The target is a DJ-1 family protein from Mesangiospermae, the main group of flowering plants; the sequence used may be a single domain of it.

Target sequence: MASSSLRKVLVPIANGTEPMEAVISIDVLRRAGAEVTVASVEKDLCVDANWGIKLVADAFISDCNDTSFDLISLPGGMPGASTLRDCEILENLVKKQAADGKVYAAICAAPAVALGSWGLLKGLKVRV

The binder is a nanobody of 118 residues, and it enters the series in this form.

Starting binder sequence: QVQLVESGGGLVRPGGSLRLSCAASGSGIFVILMGWYRQAPGKQRELVARIAIGGIKKYADSVKGRFTISRDNAKNAVYLQMNSLKPEDTAVYYCNAYILPGELDEYWGQGTQVTVSS

Predicted complex (target, then binder):
């Protein structure tokens, strides 16, 4: 049954993000009918993902402060996961997501690096 | 070769309205993020509003509830509806966009003057 509301998803990316994890998540979620915002945590919209792959975000993470998302999906990759961990705006968004009882997810290294650092692993499904 | 052309500025009394328009010119371009900045004399340029291709919007706190940003992707255009204008909104308003393909991340218009005075 189709919902009458669109699902809003945030996928943050950084230099050193794992490109397959980011792109597969974006592709699958958009095919499912979600409104996916790809947000750069860098100074530029274009990030240098791993393996020499460049990804161009839709917006900066600072553009996402005032948006409520139904899902925040954190791609893995090093050092990308560390950069996501160190992003204060993203930390605040994910902490607000948790406080609101909404969904957030992480792929590969992101659970240990970002969610662990933020104290948000308790009581959650984590996939590696 | 890529140009941002602003229009719609002018002189208006407090409480009035203006609509700014900006269009990106160029063949084979893809406009990702468009927005408006403003600069008053003696002040730093500040973000007014920005809109992503997917519709995510960001507003400066000082304009929330009064200004509305929108875009027309077919025309590569962005609009700023400015209602309930105040003297503090007086500034040069600049269109800003991130456009592919290109060697630069960021493009700027020449600016359009908005003056709000009694």
């Amino acid at each position: 049954m189709a919902s009458s509301s669109l699902r809003k998803v945030l996928v943050p990316i950084a230099n050193g993000t794992e490109p397959m994890e980011a792109v597969i998540s974006i592709d699958v979620l958009r095919r499912a009918g979600a409104e996916v915002t790809v947000a750069s945590v860098e100074k530029d919209l274009c990030v240098d993902a791993n393996w020499g792959i460049k990804l161009v975000a839709d917006a900066f993470i600072s553009d996402c402060n005032d948006t409520s998302f139904d899902l925040i999906s954190l791609p893995g990759g090093m050092p990308g996961a560390s950069t996501l961990r160190d992003c204060e705006i993203l930390e605040n968004l994910v902490k607000k997501q948790a406080a609101d009882g909404k969904v957030y997810a992480a792929i590969c290294a992101a659970p240990a690096v970002a969610l662990g650092s933020w104290g948000l692993l308790k009581g959650l499904k984590v996939r590696v | 070769q890529v140009q941002l052309v602003e229009s719609g500025g002018g002189l208006v009394r407090p409480g009035g309205s203006l609509r700014l328009s900006c269009a990106a010119s160029g063949s084979g371009i893809f406009v990702i993020l468009m927005g408006w900045y403003r600069q008053a004399p003696g002040k730093q340029r500040e973000l007014v509003a920005r809109i992503a291709i997917g519709g995510i919007k960001k507003y400066a706190d000082s304009v929330k509830g009064r200004f509305t940003i929108s875009r027309d992707n077919a025309k590569n255009a962005v609009y700023l509806q400015m209602n309930s204008l105040k003297p503090e909104d007086t500034a040069v308003y600049y269109c800003n966009a991130y456009i592919l393909p290109g060697e630069l991340d960021e493009y700027w218009g020449q600016g359009t003057q908005v003056t709000v005075s009694s």

Residues are numbered sequentially along each chain, so the nanobody numbers follow no antibody scheme. All structures here are computed models, and every reported gain, loss or neutral effect is likewise a computational estimate, not a measurement.

The modelled site on the target combines greasy and acidic surface. Target residues L45, V56 and F60 offer hydrophobic contact, while D58, D63 and D66 carry negative charge. In the starting binder, L33 (CDR1) and Y98 (CDR3) both pack against L45 and F60. I32 (CDR1) lies on D58, and L100 (CDR3) on V56. From CDR2, R50 packs on F60 and forms a salt bridge with D63, I56 sits against T37 and T67, and K58 packs on D63 and hydrogen-bonds to the backbone of S62. The framework residue K64 pairs with D66. This binder is the first incumbent.

## Design 1: R50L and Y98L

Two mutations replace binder residues that share F60 on the target. R50 also holds the salt bridge with D63, and Y98 also covers L45. If the binder is given R50L and Y98L, it will likely bind the target much worse, and the incumbent stands. The model offers no reliable placement for either leucine. A plausible reason is that leucine cannot replace the positive charge facing D63, although the pair does not show which mutation costs more.

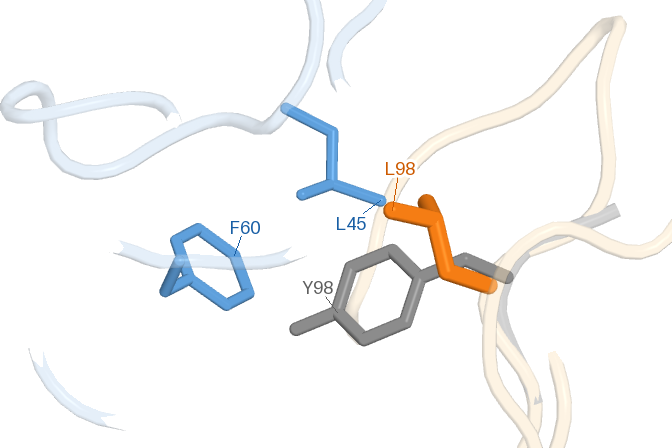
Y98L laid onto the earlier design's pose, with the old side chain in gray, the new one in orange and target residues L45 and F60 in blue. In every panel, a dashed line is a polar contact in that particular model; only those that persist from model to model count as bonds in the text.

## Design 2: R50Y and Y98N

The same two positions change again. R50, with its contacts to F60 and D63, becomes tyrosine, and Y98, which packs on L45 and F60, becomes asparagine. Entry — R50Y with Y98N, binder against the target: a large predicted regression from the incumbent, which is kept. Neither new side chain has a dependable modelled position. Asparagine is small and polar, probably a poor substitute for an aromatic ring against L45 and F60, but R50Y changes alongside it and the loss cannot be divided.

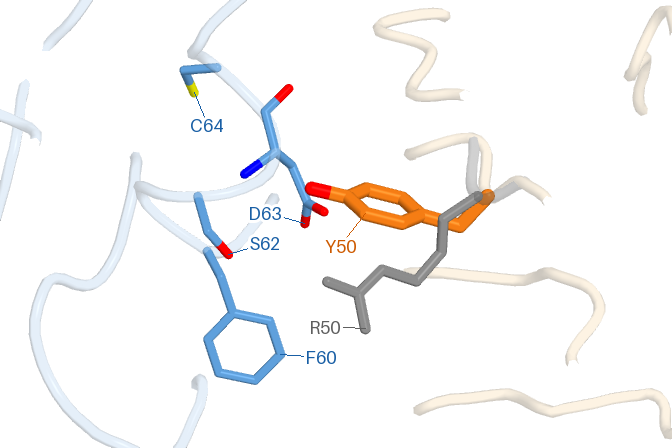
R50Y laid onto the earlier design's pose, near target residues F60, S62, D63 and C64.

## Design 3: L33M and R50Y

Here R50Y is paired with a CDR1 mutation, L33M. In the incumbent, L33 packs on L45 and F60, while R50 contacts F60 and pairs with D63. L33M plus R50Y likely disfavors complex formation, by a wide margin, so neither mutation is carried forward. The new contacts cannot be read with confidence. Tyrosine is uncharged at neutral pH, so the loss of attraction to D63 may contribute; the part played by methionine is unresolved.

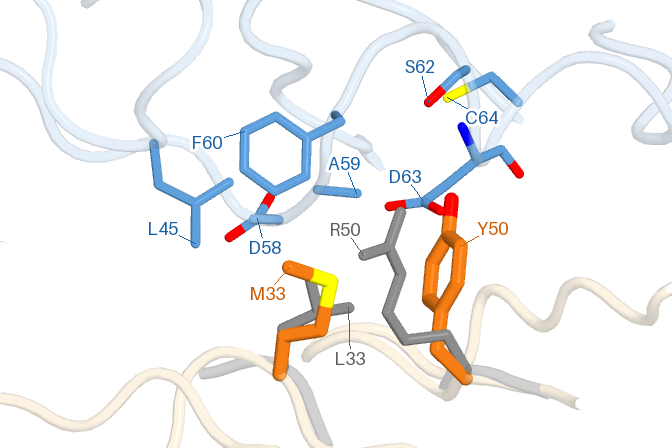
L33M and R50Y laid onto the earlier design's pose, with target residues L45, D58, A59, F60, S62, D63 and C64.

## Design 4: L33M and I56L

L33M returns, this time with I56L in CDR2. L33 covers L45 and F60, and I56 packs on T37 and T67. Introduce L33M and I56L and what you get is a predicted decline in binding, plain but not described as large. The incumbent remains. Both replacements are hydrophobic, so lost greasy character does not explain the result. Side-chain shape may matter, but the contacts are too uncertain to confirm it or to separate the two mutations.

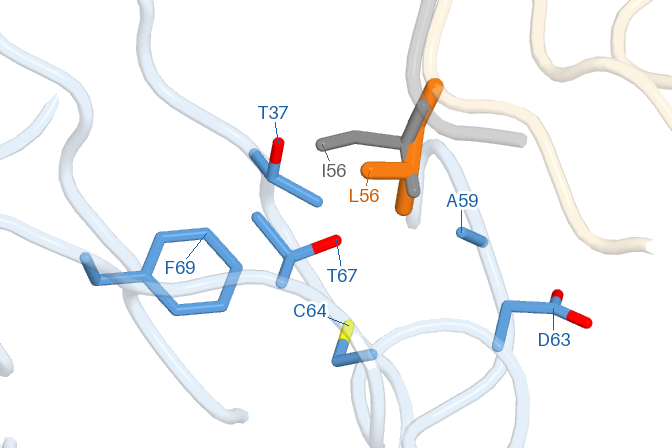
I56L beside target residues T37, A59, D63, C64, T67 and F69.

## Design 5: A52N

A single CDR2 mutation replaces A52, whose small side chain makes only marginal contact with D58 and A59. The binder with A52N is predicted to outbind the incumbent, a plain gain, and becomes the new incumbent. In the model, N52 packs on D58 and A59 and hydrogen-bonds both to the backbone of D58 and to its side chain. The likely reason is polarity: asparagine can hydrogen-bond where alanine's methyl group cannot.

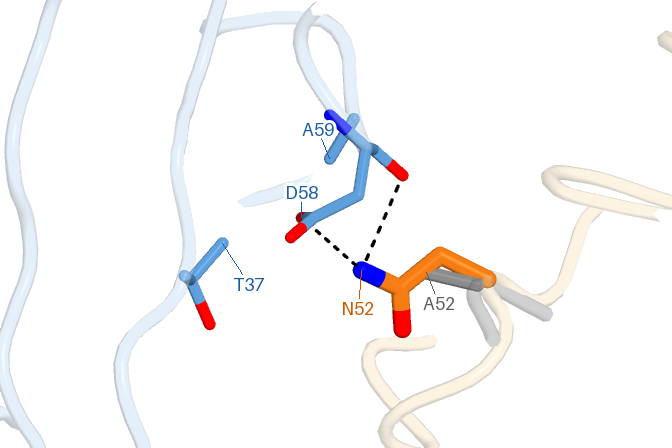
A52N beside target residues T37, D58 and A59.

## Design 6: I99V and L104V

Two CDR3 residues are trimmed to valine on top of A52N. I99 has no steady contact with the target, whereas L104 packs on L45 and C46. If the binder is given I99V and L104V, it will likely bind the target better, and both mutations are carried forward. V104 now packs on L45 and V56, and the neighbouring binder residue E103 gains a salt bridge with the target's K54. That pairing of opposite charges may help, though the separate effects of the two valines are unknown.

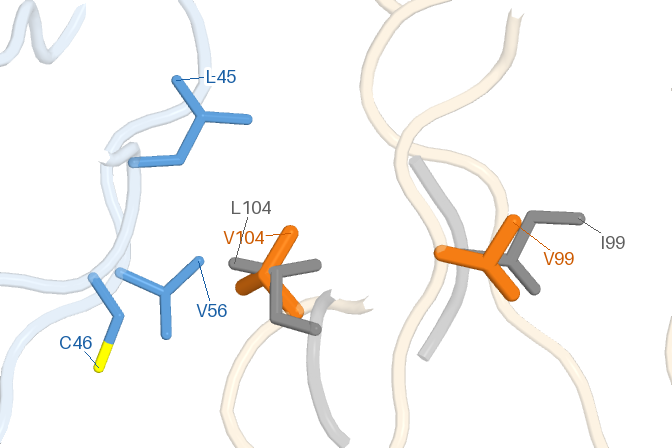
L104V and I99V near target residues L45, C46 and V56.

## Design 7: R50L and K57R

R50L reappears with K57R, also in CDR2. R50 packs on F60 and pairs with D63; K57 makes only slight contact with D63. Entry — R50L with K57R, binder against the target: a steep regression from the incumbent, by prediction, and the incumbent is unchanged. No trustworthy contacts emerge for L50 or R57. Since K57R preserves positive charge and R50L removes it, the leucine is the likelier source of the loss, but this design does not isolate it.

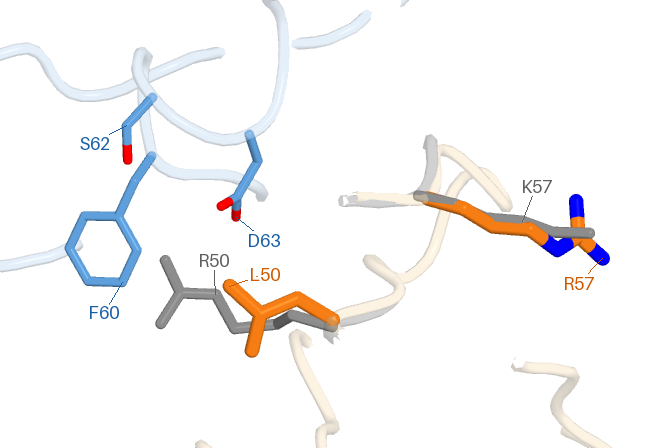
R50L and K57R laid onto the earlier design's pose, near target residues F60, S62 and D63.

## Design 8: L33S and Y98A

Two residues that pack on L45 and F60 are cut down together: L33 in CDR1 becomes serine, and Y98 in CDR3 becomes alanine. L33S plus Y98A likely disfavors complex formation strongly, and the incumbent holds. The model does not settle on an arrangement for either replacement. Both are much smaller than the originals, so the simplest inference is lost hydrophobic cover over L45 and F60, with the shares of the two mutations unknown.

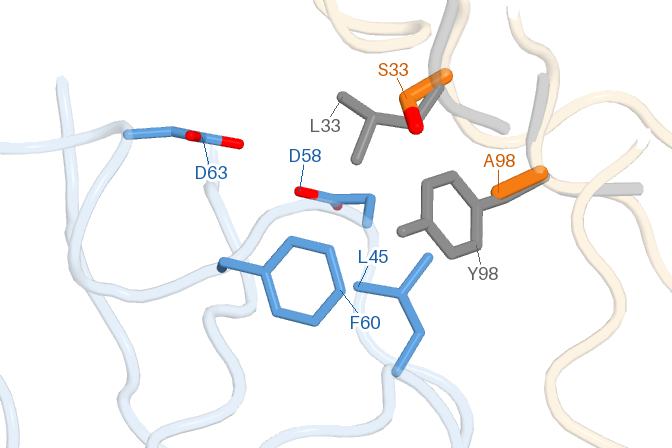
L33S and Y98A laid onto the earlier design's pose, with target residues L45, D58, F60 and D63.

## Design 9: Y98R

Y98 now changes alone, from an aromatic residue packed on L45 and F60 to a charged arginine. Introduce Y98R and what you get is a large predicted decline in binding. The incumbent is retained, and this time the loss belongs to a single mutation. R98 has no well-defined modelled contacts. Arginine is long enough to reach the surface, but its charge probably suits the greasy L45 and F60 less well than tyrosine's ring does.

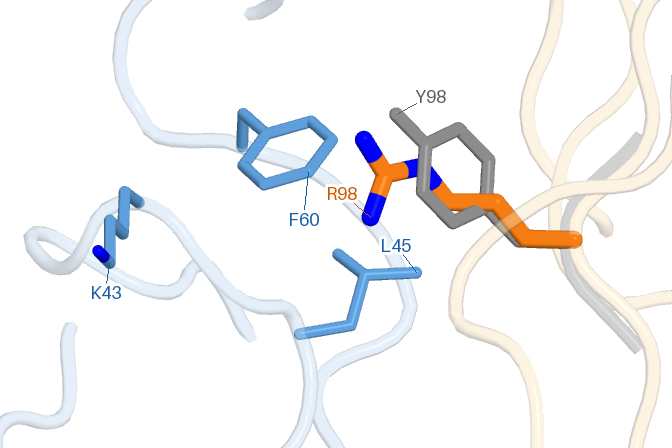
Y98R laid onto the earlier design's pose, with target residues K43, L45 and F60.

## Design 10: D105E

This mutation lengthens an acidic CDR3 side chain by one carbon. D105 has no steady contact with the target. The binder with D105E is predicted to match the incumbent approximately, so it is not adopted. E105 likewise makes no lasting contact. Charge is conserved at a position away from the modelled interface, which fits a neutral result.

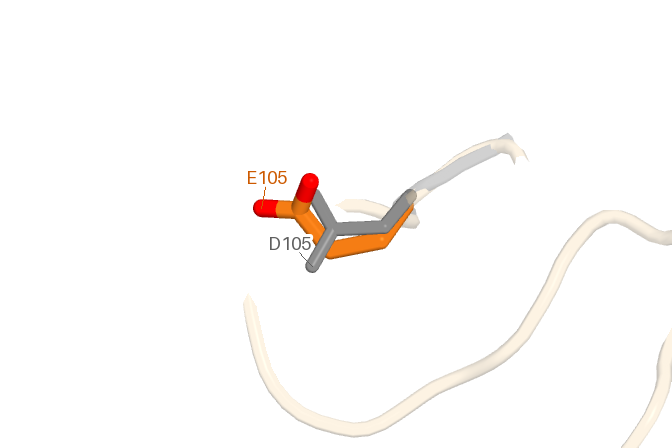
D105E, with no target residue close enough to be drawn.

## Design 11: I32F and Y98W

Both mutations enlarge hydrophobic contact residues. I32 in CDR1 packs on L45 and D58 in the incumbent, and Y98 packs on L45 and F60. If the binder is given I32F and Y98W, it will likely bind the target far worse, and the incumbent stays. The new contacts are not reliably resolved. Tryptophan keeps aromatic character, so aromaticity alone seems insufficient here; added bulk may be hard to accommodate, at one position or both.

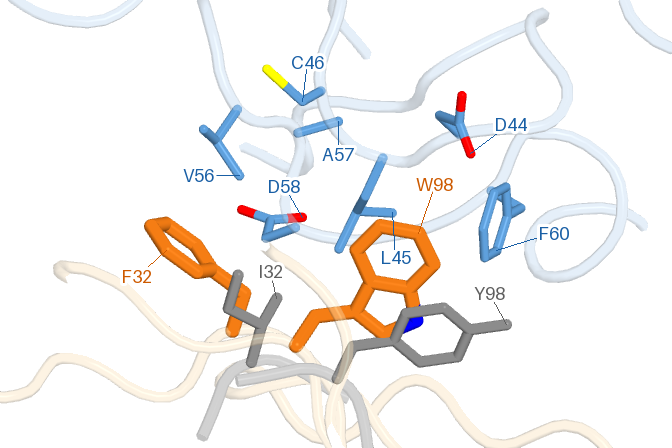
I32F and Y98W near target residues D44, L45, C46, V56, A57, D58 and F60.

## Design 12: R50L and I56H

R50L is tested beside I56H in CDR2. R50 keeps its contacts with F60 and D63 in the incumbent, while I56 now packs on T37, T67 and F69. Entry — R50L with I56H, binder against the target: a severe regression from the incumbent, as modelled, so nothing is carried forward. Neither replacement finds a credible position. Loss of the charge opposite D63 is again a reasonable suspect, and polar histidine may suit I56's surroundings poorly, but the effects remain merged.

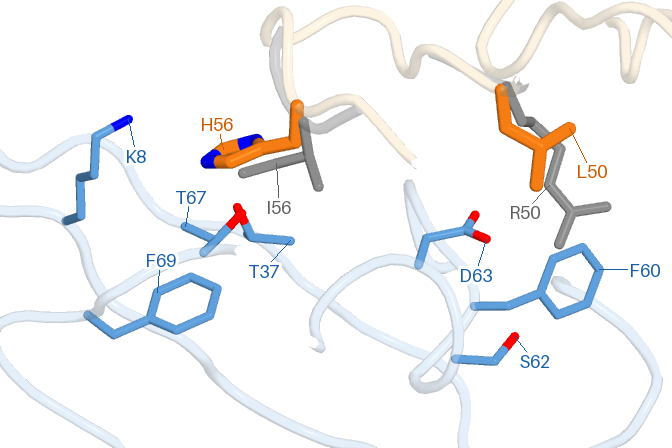
I56H and R50L laid onto the earlier design's pose, with target residues K8, T37, F60, S62, D63, T67 and F69.

## Design 13: I53R and P101T

I53 in CDR2 and P101 in CDR3 both lack steady contact with the target; here they become arginine and threonine. I53R plus P101T likely favors complex formation, a plain gain, and the pair joins the incumbent. The contacts do not explain it. Neither new residue touches the target steadily, and the hydrogen bond from N52 to the D58 side chain and the E103–K54 salt bridge both disappear, while L33 gains packing on A59. Positive charge at R53 could favor the acidic surface at longer range, but that is only a possibility.

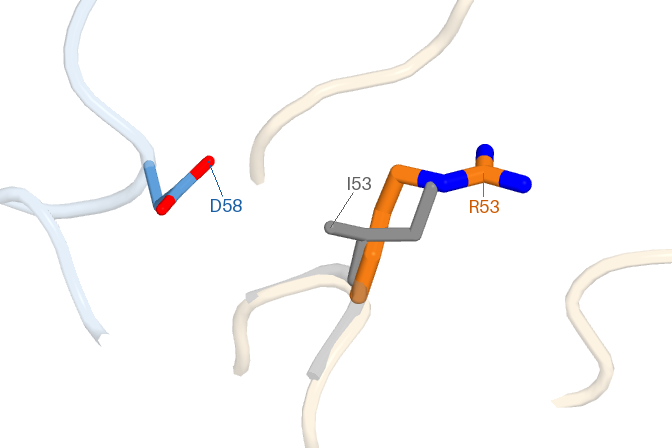
I53R near target residue D58.

## Design 14: L33I and D105E

L33, which now packs on L45, A59 and F60, becomes isoleucine, and D105E returns at its contact-free CDR3 position. Introduce L33I and D105E and what you get is no clear predicted shift in binding, and the incumbent is kept. I33 packs on the same three target residues, and R50 adds packing on D63. Isoleucine is as hydrophobic and nearly as large as leucine, which probably explains the tolerance.

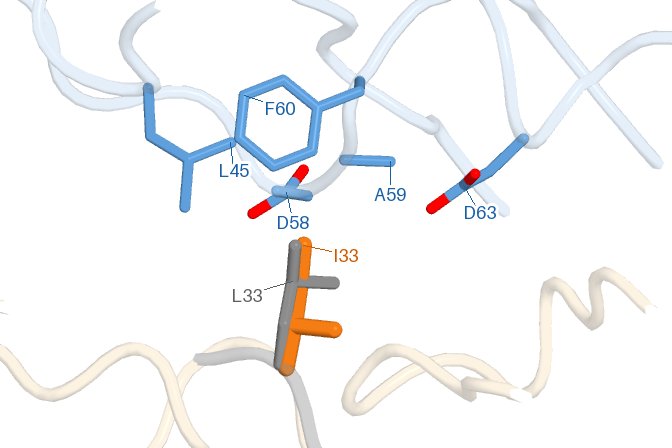
L33I near target residues L45, D58, A59, F60 and D63.

## Design 15: I29F and L33I

L33I appears again, now with I29F, also in CDR1. I29 has no steady contact with the target, while L33 packs on L45, A59 and F60. The binder with I29F and L33I is predicted to match the incumbent roughly, so neither mutation is taken up. F29 still finds no steady contact, I33 reproduces leucine's, and R50 again packs on D63. The preserved hydrophobic contact at position 33 is consistent with the small effect.

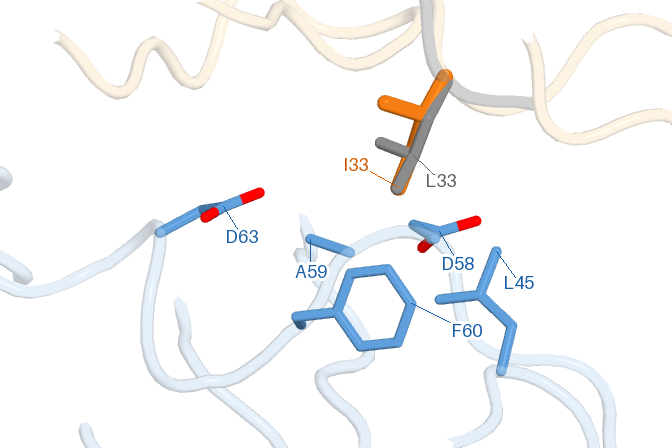
L33I near target residues L45, D58, A59, F60 and D63.

## The resulting binder

The best design is the one reached with I53R and P101T. It carries A52N, I53R, I99V, P101T and L104V, and is predicted to bind far better than the starting binder. Confidence in its modelled interface is moderate.

Final binder sequence: QVQLVESGGGLVRPGGSLRLSCAASGSGIFVILMGWYRQAPGKQRELVARINRGGIKKYADSVKGRFTISRDNAKNAVYLQMNSLKPEDTAVYYCNAYVLTGEVDEYWGQGTQVTVSS

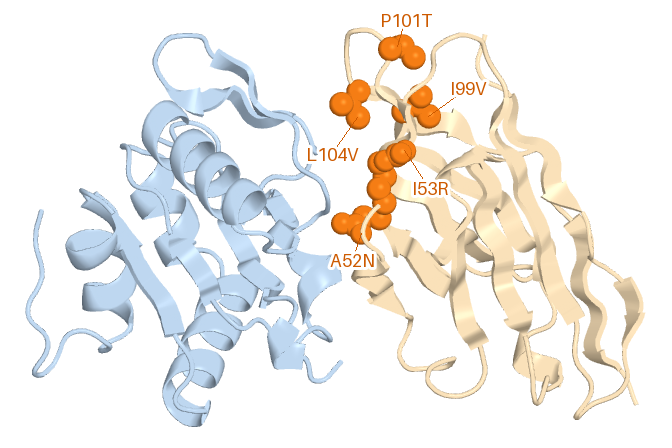
The whole final complex, with the target in pale blue, the binder in pale orange and the side chains that differ from the start as orange spheres.

## What this target wants from a binder

The predictions favor a hydrophobic centre bordered by positive charge. At the centre, Y98 covers L45 and F60. Arginine there is predicted to be highly unfavorable on its own, and leucine, asparagine, alanine and tryptophan all appear in strongly losing pairs, so keeping tyrosine is the best-supported choice. L33 shares that surface. Isoleucine seems acceptable; methionine and serine occur only in losing combinations and remain suspect.

At the acidic edge, R50 faces D63. Every design replacing it with leucine or tyrosine falls far behind, always with a second mutation present, so keeping the arginine is prudent, though not proven essential. K58 and K64 also place positive charge near D63 and D66, but neither is varied.

Position 52 favors a side chain that can hydrogen-bond to D58, and asparagine is predicted to help there by itself. I56 is best left as a hydrophobic isoleucine, since leucine and histidine appear only in losing pairs. Valine at 104 keeps contact with L45 and V56, but its benefit is inseparable from I99V; the gain from I53R and P101T is similarly shared. What to avoid, on these predictions, is removing charge opposite D63, or shrinking or charging the side chains that cover L45 and F60.